# Mutating a nanobody against a bacterial chagasin-domain protein

A loop tryptophan, next to a proline, is the most distinctive residue of this site on a bacterial proteinase inhibitor I42 chagasin domain-containing protein. The binder is a nanobody (VHH).

Target sequence: MLRRAIFLALLLAPPAQAAETLRLNPGASTTLRLKENLSTGYSWRLDTAASESLDRVAVSDGGHKRGAEMPGAPGEHVWIIKGVAPGAATIAFAYQRPWEPAPVETRRVEVVVAPR

Starting nanobody: DVQLVESGGGLVQPGGSLRLSCAASGFTTNTYFMGWFRQAPGKEREFIGGIFVGSGLTYYAVSVKGRFTISRDNSKNTLYLQMNSLRPEDTAVYYCAAIYWGYSSPGGTFDYWGQGTLVTVSS

Here is the predicted structure of the unmutated complex.
């Protein structure tokens, strides 16, 4: 059996970010674009463990959209967020390298799905 | 039901070249990352480089940057590692690994692994 390497990493609190609130009717969708630079190995992932009430929404991975046509230029990770059930959800994202255990940045987005 | 199968390891002289292959099957989306790891005798497993499959963007560890090249043949779902200017310290078992990315497990833990292929660099 292959052993999984667990690297001891110092967990740092990310800087405080301005809260973003999205308001959706049930069945409506919107896109969220998060800047990322894949040439550094960092990419956004959905952090389900840090998210709350994800049953109120559907979060789909829209993939990486390239920016400038220059080597090393940043782009965006596109997320598609659909309102599913009335109520509030918190969607947490983590910016990290797939081979490293800790993120270097996190982002939280509040979503309010309207009654109907 | 993801499967990864490495091939192409062998004995090569210092300064030589070798190309490893990793045949992949069973992925259901393009939102995954494939990487190469190696483990030398008595050492911990080391990430050496990989590719974000959806975008095709690659990353290399400093120890191999400029000497190794990662590419992928989408038509065959095969990842390649072209190793040039090989050194005795490149001797290791080389592993292909993959993880679904975007909605996935915490980083640093890959879910799918090949059995490995031995590369020996010796005069």
């Amino acid at each position: 059996m292959l052993r999984r390497a667990i690297f001891l990493a110092l967990l740092l609190a990310p800087p405080a970010q301005a809260a973003e609130t999205l308001r959706l009717n049930p069945g409506a969708s919107t896109t969220l674009r998060l800047k990322e630079n894949l040439s550094t190995g960092y990419s956004w992932r959905l952090d389900t463990a840090a998210s709350e009430s994800l049953d109120r929404v559907a979060v789909s991975d829209g993939g990486h959209k390239r920016g400038a046509e220059m080597p090393g230029a940043p782009g965006e990770h596109v997320w598609i967020i659909k309102g599913v059930a009335p109520g509030a959800a918190t969607i947490a994202f983590a910016y990290q390298r797939p081979w490293e255990p800790a993120p270097v940045e996190t982002r939280r987005v509040e979503v309010v799905v309207a009654p109907r | 039901d993801v499967q990864l199968v490495e091939s192409g390891g062998g004995l090569v002289q210092p300064g030589g070249s070798l190309r490893l292959s990793c045949a992949a099957s069973g992925f259901t989306t393009n939102t995954y990352f494939m990487g190469w790891f190696r483990q030398a005798p008595g050492k911990e497993r080391e990430f050496i480089g990989g590719i974000f499959v959806g975008s095709g963007l690659t990353y290399y560890a400093v120890s191999v940057k400029g000497r190794f090249t990662i590419s992928r043949d989408n038509s065959k779902n095969t990842l390649y590692l072209q190793m040039n200017s090989l050194r005795p310290e490149d001797t290791a078992v080389y592993y292909c690994a993959a993880i679904y990315w975007g909605y996935s497990s915490p980083g640093g833990t890959f879910d799918y692994w090949g059995q490995g292929t031995l590369v020996t660099v010796s005069s």

All structures and binding outcomes here are computer predictions rather than measurements. Numbering runs sequentially along each chain, without an antibody scheme.

At the start, the target's Pro98 and Trp99 lie among nanobody aromatics: Phe33, Phe47, Phe52, Tyr59, Trp101 and Phe110. The backbone of the nanobody's third binding loop, CDR3, hydrogen-bonds to target Leu46, Pro98 and Glu100. Every mutation is in the nanobody, and each design is compared with the parent sequence, the best so far.

## Tryptophan 101 to tyrosine, glycine 108 to tyrosine

The design with these two tyrosines is predicted to bind worse and is set aside. Trp101 hydrogen-bonds to target Ser43 and lies against Arg45, Gln96 and Pro98, whereas Tyr101 meets target His77 instead. Tyr108 trades backbone hydrogen bonds for side-chain contact with target Gln96, Pro101 and Pro103. Losing the broad indole ring is a plausible cause, though either mutation could contribute.

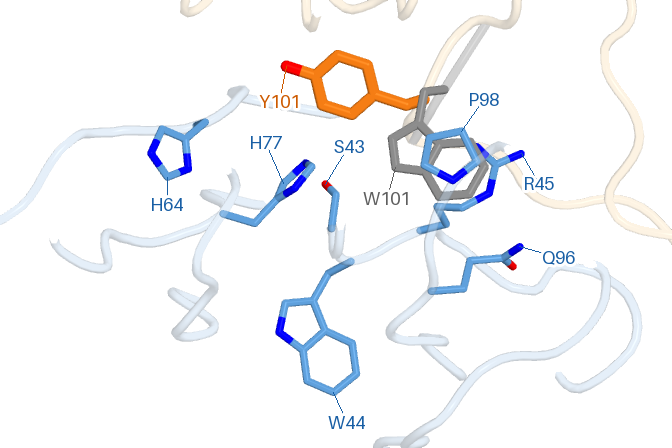
Tryptophan 101 (gray) to tyrosine (orange), with target residues including Ser43, His77 and Pro98 in blue. Each close-up shows one of several predicted models, with close polar atoms joined by dashes; the description keeps to bonds found in a majority of the models.

## Proline 106 to serine

Serine at this CDR3 position is predicted to improve binding and enters the parent sequence. Both residues only graze target Arg45, so contacts do not explain the gain. Proline's ring restricts the backbone, and removing it may let the loop settle more comfortably.

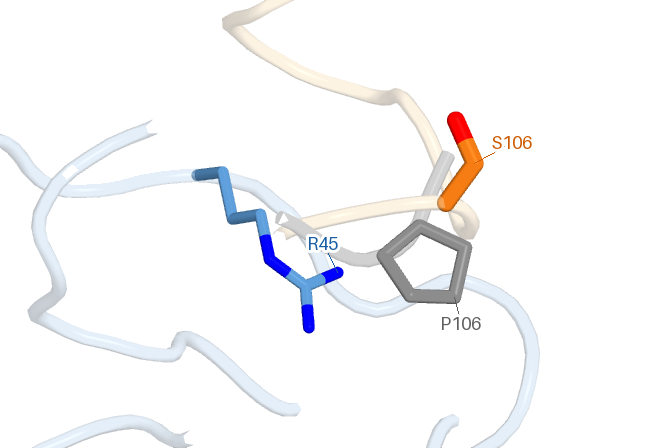
Proline 106 to serine, beside target Arg45.

## Glycine 108 to alanine

Alanine leaves predicted binding about the same, so glycine stays. The backbone hydrogen bond to target Pro98 gives way to glancing contacts. Elsewhere, CDR3 gains backbone bonds to target Arg45 while Gly102 loses its bond to target Leu46, changes that may offset each other.

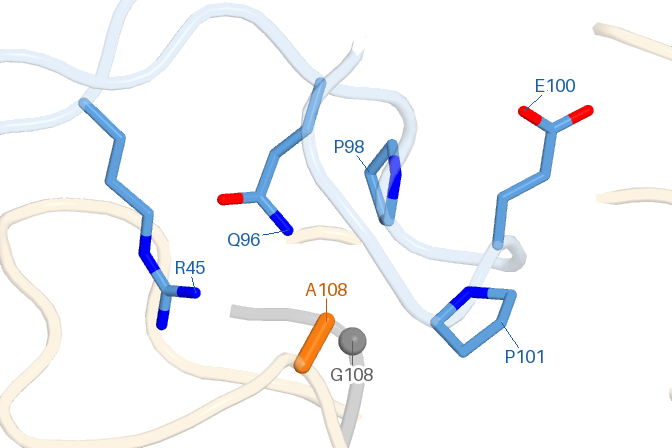
Glycine 108 to alanine, near target Gln96, Pro98 and Glu100.

## Phenylalanine 52 to serine, threonine 109 to isoleucine

This pair is predicted to bind much like the parent sequence and is not kept. In CDR2, Phe52 rests against target Leu38, Gly41, Ser43 and Pro98, while Thr109 in CDR3 just brushes that proline. Neither replacement holds a steady contact. The contacts do not explain why such a well-surrounded ring can go with so little net effect.

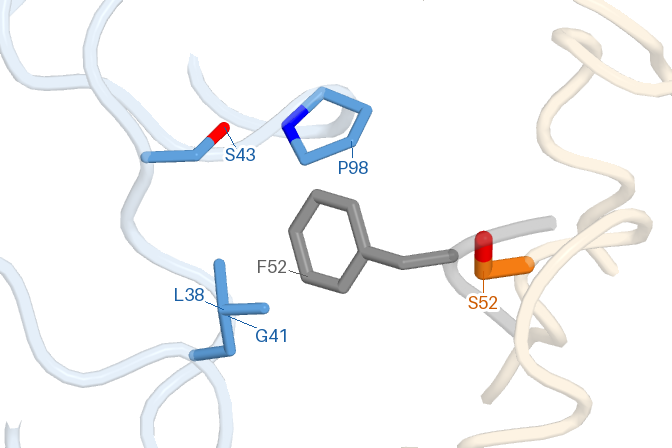
Phenylalanine 52 to serine, with target Leu38, Gly41, Ser43 and Pro98.

## Threonine 31 to asparagine, serine 104 to glycine

Together, Asn31 and Gly104 are predicted to improve binding, and both are carried forward. In CDR1, Asn31 touches target Asp61 more lightly than threonine does. Position 104 switches its backbone hydrogen bond from target Arg45 to the backbone of Leu46, and neighbouring nanobody Tyr103 moves from target Asp61 to Thr48 and Val59. Glycine's flexibility may help that ring reach a less polar surface, although its effect is not isolated.

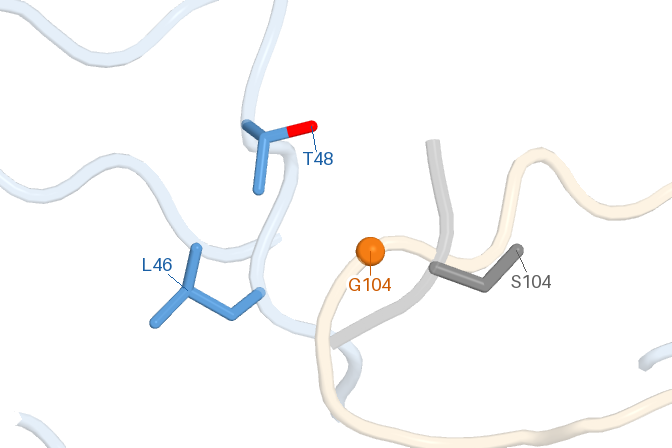
Serine 104 to glycine, alongside target Leu46 and Thr48.

## Serine 106 to aspartate, phenylalanine 110 to tyrosine

These CDR3 mutations are predicted to impair binding severely and are dropped. Phe110 sits against target Pro98 and Trp99, but Tyr110 finds no lasting contact. Asp106, despite its opposite charge, still only grazes target Arg45. The nanobody shifts, and its Phe52 leaves target Leu38, Gly41 and Ser43. A hydroxyl in a nonpolar cluster or a poorly paired charge could be responsible.

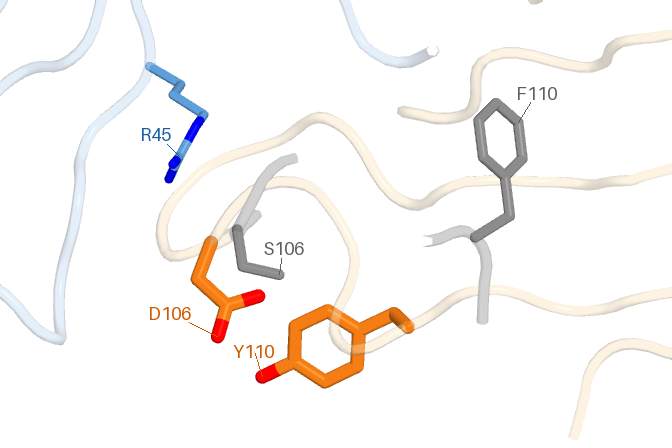
Phenylalanine 110 to tyrosine and serine 106 to aspartate, with target Arg45 and the parent nanobody overlaid on the new pose.

## Tryptophan 101 to glutamine

With glutamine here, the design is predicted to bind far worse, and tryptophan remains. Gln101 merely skims target Ser43, Asp61 and His77, giving up the indole's hydrogen bond to Ser43 and its packing against Arg45, Gln96 and Pro98. Nanobody Tyr103 and Gly104 lose contacts too. This single mutation suggests that the large, flat ring both covers the target and braces the adjoining loop.

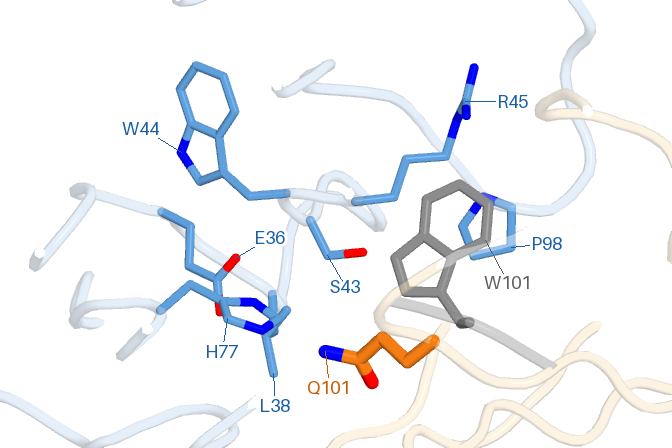
Tryptophan 101 to glutamine, among target Ser43, Arg45, His77 and Pro98.

## Glycine 104 to serine, glycine 107 to serine

The two serines are predicted to impair binding, so both glycines stay. Ser104 keeps the backbone bond to target Leu46 and adds contact with Arg45, while Ser107 loses glycine's light contacts. New hydrogen bonds appear elsewhere, but nanobody Tyr103 leaves target Val59 and nanobody Ser105 loses its bond to Arg45. This stretch may benefit from backbone shapes that glycine adopts most easily.

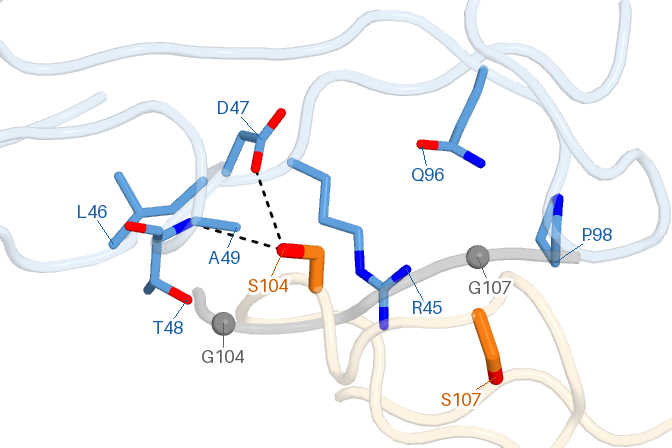
Glycines 104 and 107 to serine, near target Arg45, Leu46, Gln96 and Pro98.

## Tyrosine 59 to glutamine, glycine 102 to tyrosine

This design is predicted to bind much worse and is discarded. In CDR2, Tyr59 lies against target Thr40, Arg97 and Trp99. Gln59 retains Trp99, meets Gly41 and hydrogen-bonds to the target's Ser39 backbone. Tyr102 keeps its backbone bond to target Leu46 and reaches Asp61 and His77, but nanobody Tyr103 and Ser105 lose contacts. Removing one ring or crowding CDR3 with another could account for the decline.

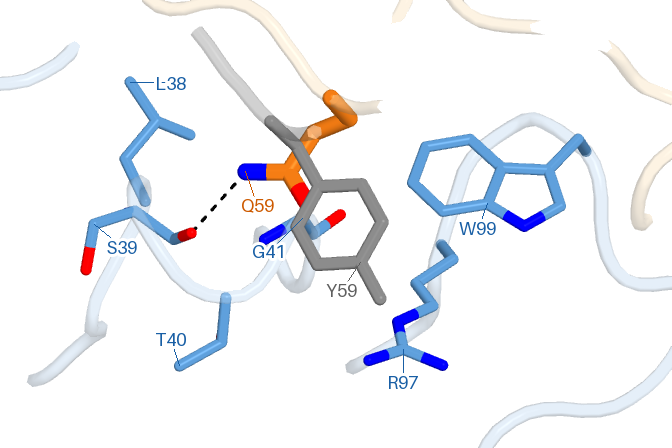
Tyrosine 59 to glutamine, with target Ser39, Thr40, Arg97 and Trp99.

## Tyrosine 103 to methionine, phenylalanine 110 to valine

The design with Met103 and Val110 is predicted to bind better and becomes the parent sequence. Methionine keeps tyrosine's contacts with target Leu46 and Val59 and exchanges Thr48 for Asp61 and Trp79. Its flexible, nonpolar chain may fit these strands more closely. Val110 has no steady target contact, but nanobody Ile99 takes over against target Pro98 and Trp99. Either mutation may drive the gain, which comes despite nanobody Gly102 and Gly104 losing their backbone bonds to target Leu46.

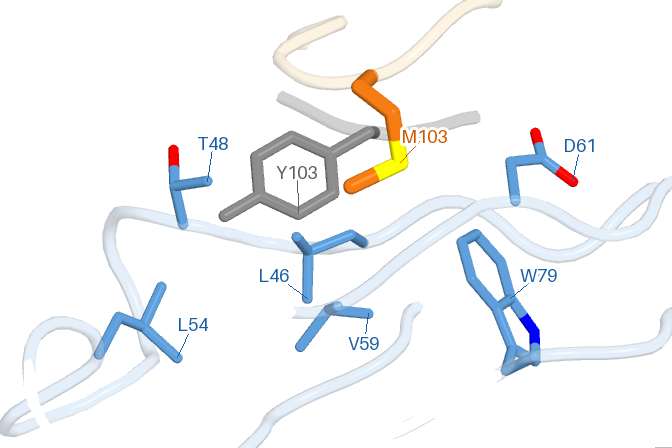
Tyrosine 103 to methionine, among target Leu46, Val59, Asp61 and Trp79.

## Leucine 57 to methionine, glycine 108 to asparagine

Predicted binding is essentially unchanged by this pair, and the parent sequence stands. Met57 in CDR2 stays against target Leu38 while swapping Arg66 for Ser39. Asn108 loses the backbone bonds to target Pro98 and Glu100, perhaps compensated by a new one from nanobody Gly107 to target Gln96.

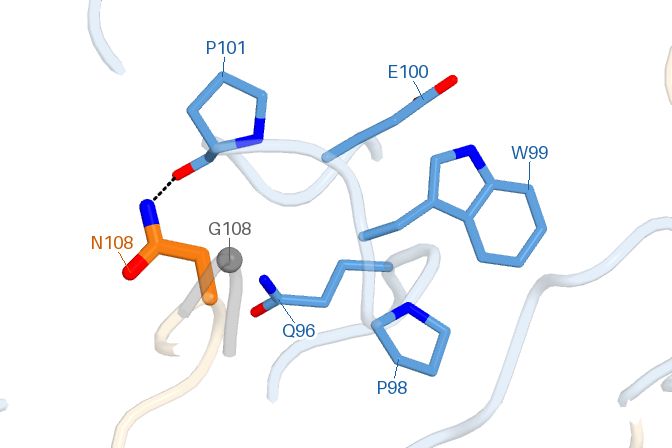
Glycine 108 to asparagine, beside target Gln96, Pro98, Glu100 and Pro101.

## Serine 55 to leucine, threonine 58 to valine

These CDR2 mutations are predicted to impair binding, and neither is kept. Ser55 contacts target His64 and makes a backbone hydrogen bond to Arg66, whereas Leu55 turns to target Leu38. Val58 loses threonine's faint contacts, and nanobody Trp101 loses its hydrogen bond to target Ser43. The added nonpolar contact apparently fails to repay the lost polar ones.

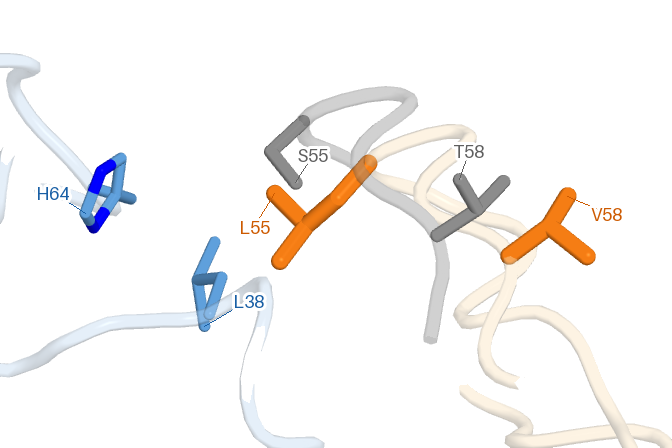
Serine 55 to leucine and threonine 58 to valine, with target Leu38 and His64.

## Threonine 58 to serine, serine 106 to tryptophan

Carrying Ser58 and Trp106, the design is predicted to bind worse and goes no further. Position 58 still brushes target Leu38 and Ser39. Trp106 spreads over target Arg45, Gln96 and Pro101 but lacks serine's backbone bond to Arg45. Nanobody Gly108 loses its bond to target Glu100, while Gly102 regains its bond to target Leu46. The bulky ring may disturb the loop more than its packing helps.

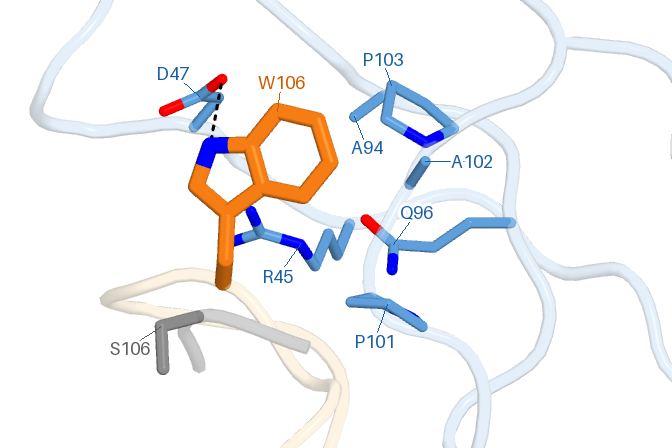
Serine 106 to tryptophan, near target Arg45, Gln96 and Pro101.

## Serine 55 to glutamine, serine 105 to histidine

Replacing these serines is predicted to impair binding, so both remain. Gln55 keeps contact with target His64 and adds Leu38 but loses the backbone bond to Arg66. His105 preserves the backbone bond to target Arg45. The visible loss is at position 55, although a cost from histidine cannot be excluded.

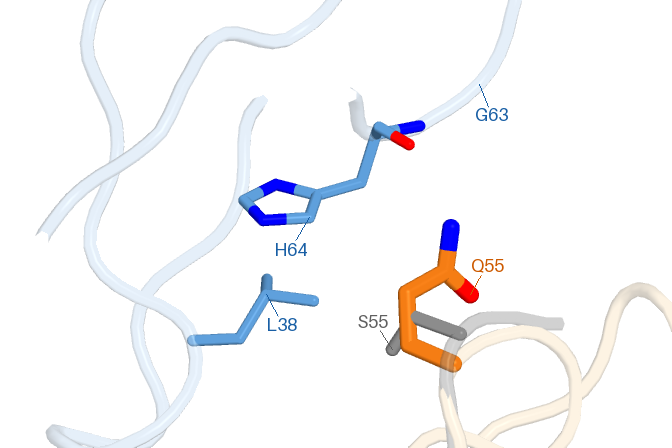
Serine 55 to glutamine, next to target Leu38, Gly63 and His64.

## Serine 55 to isoleucine, serine 105 to threonine

With Ile55 and Thr105, the design is predicted to bind worse than the parent sequence, which is retained. Ile55 likewise touches target Leu38 and His64 without bonding to Arg66. Thr105 adds packing against target Arg45, but nanobody Ser106 and Gly108 lose backbone bonds to target Arg45 and Glu100, respectively. Larger residues at 55 consistently forfeit the Arg66 bond, hinting that size matters there, though each comes with a second mutation.

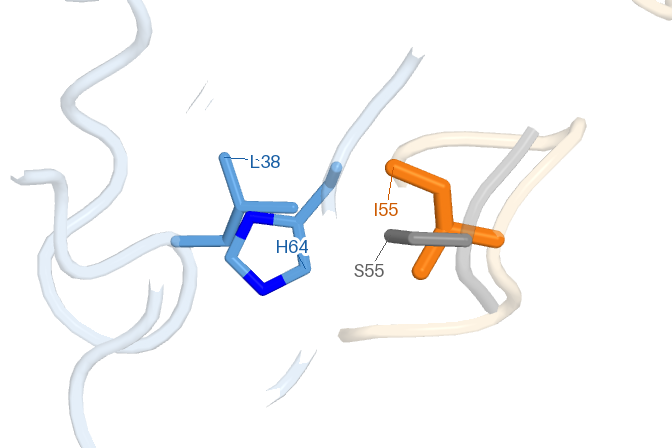
Serine 55 to isoleucine, with target Leu38 and His64.

## Leucine 57 to aspartate, glycine 107 to asparagine

This design is predicted to bind about as well as the parent sequence and does not replace it. Asp57 keeps contact with target Leu38 and forms a salt bridge with Arg66. Asn107 settles against target Pro101, while nanobody Gly108 loses its bonds to target Pro98 and Glu100. Gains and losses may cancel, and surface salt bridges often add little because water already stabilizes both charges.

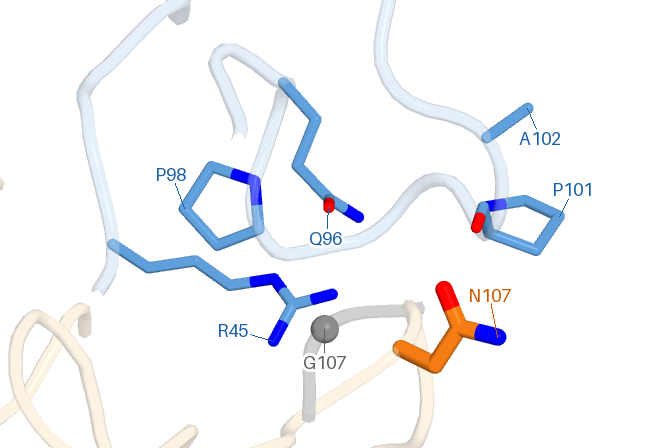
Glycine 107 to asparagine, near target Gln96, Pro98 and Pro101.

## Isoleucine 99 to methionine

Methionine makes little difference to predicted binding, and isoleucine stays. Both CDR3 side chains rest on target Pro98 and Trp99, suggesting that either nonpolar shape serves.

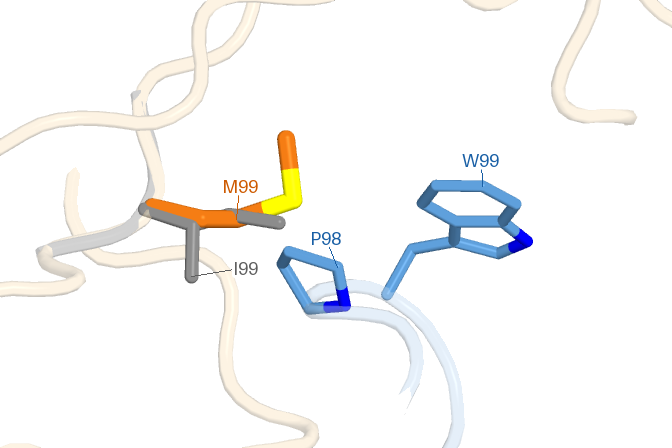
Nanobody isoleucine 99 to methionine, beside target Pro98 and Trp99.

## Tyrosine 59 to arginine, isoleucine 99 to threonine

These mutations are predicted to impair binding greatly and are not adopted. In the parent sequence, Tyr59 lies against target Ser39, Thr40, Gly41 and Trp99 and hydrogen-bonds to Arg97, while Ile99 covers target Pro98 and Trp99. The mutant cannot be placed reliably, so its contacts are unknown. A positive charge near target Arg97 and less nonpolar cover for Trp99 are possible causes.

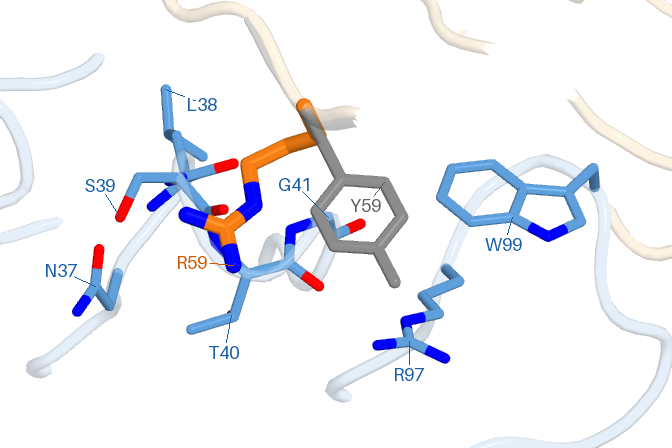
Tyrosine 59 to arginine, with the variant overlaid on the parent pose near target Thr40, Arg97 and Trp99.

## The resulting nanobody

The best design combines threonine 31 to asparagine, tyrosine 103 to methionine, serine 104 to glycine, proline 106 to serine and phenylalanine 110 to valine. It is predicted to bind far better than the start, with a confidently modelled interface.

Final sequence: DVQLVESGGGLVQPGGSLRLSCAASGFTTNNYFMGWFRQAPGKEREFIGGIFVGSGLTYYAVSVKGRFTISRDNSKNTLYLQMNSLRPEDTAVYYCAAIYWGMGSSGGTVDYWGQGTLVTVSS

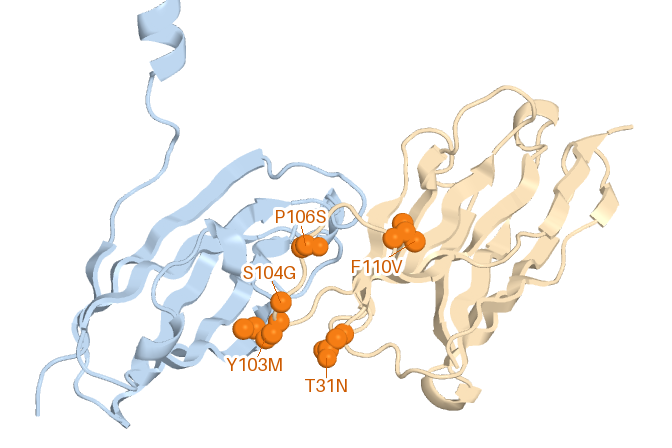
The final complex, with the target pale blue, the nanobody pale orange and side chains that differ from the start as orange spheres.

## What this target wants from a binder

The predictions favor nonpolar cover for target Pro98 and Trp99, supplied by nanobody Phe33, Phe47, Tyr59 and isoleucine or methionine at 99. The clearest single preference is tryptophan at nanobody position 101, which combines broad packing with a hydrogen bond to target Ser43. The nanobody's rings at 52 and 110 appear replaceable in some combinations.

Along the target's strands, the favored CDR3 places methionine at 103 against target Leu46, Val59 and Trp79, followed by glycine at 104 and serines at 105 and 106, whose backbones bond to target Arg45. In CDR2, a small serine at 55 appears to suit target His64 and Arg66.

The predictions argue against replacing nanobody Trp101 or keeping proline at 106. Less directly, since the mutations come in pairs, they also disfavor replacing Tyr59, enlarging Ser55, putting large rings at 102, 106 or 108, and combining Asp106 with Tyr110. Extra side-chain contact often seems to cost backbone hydrogen bonds here, so added bulk alone does not predict better binding.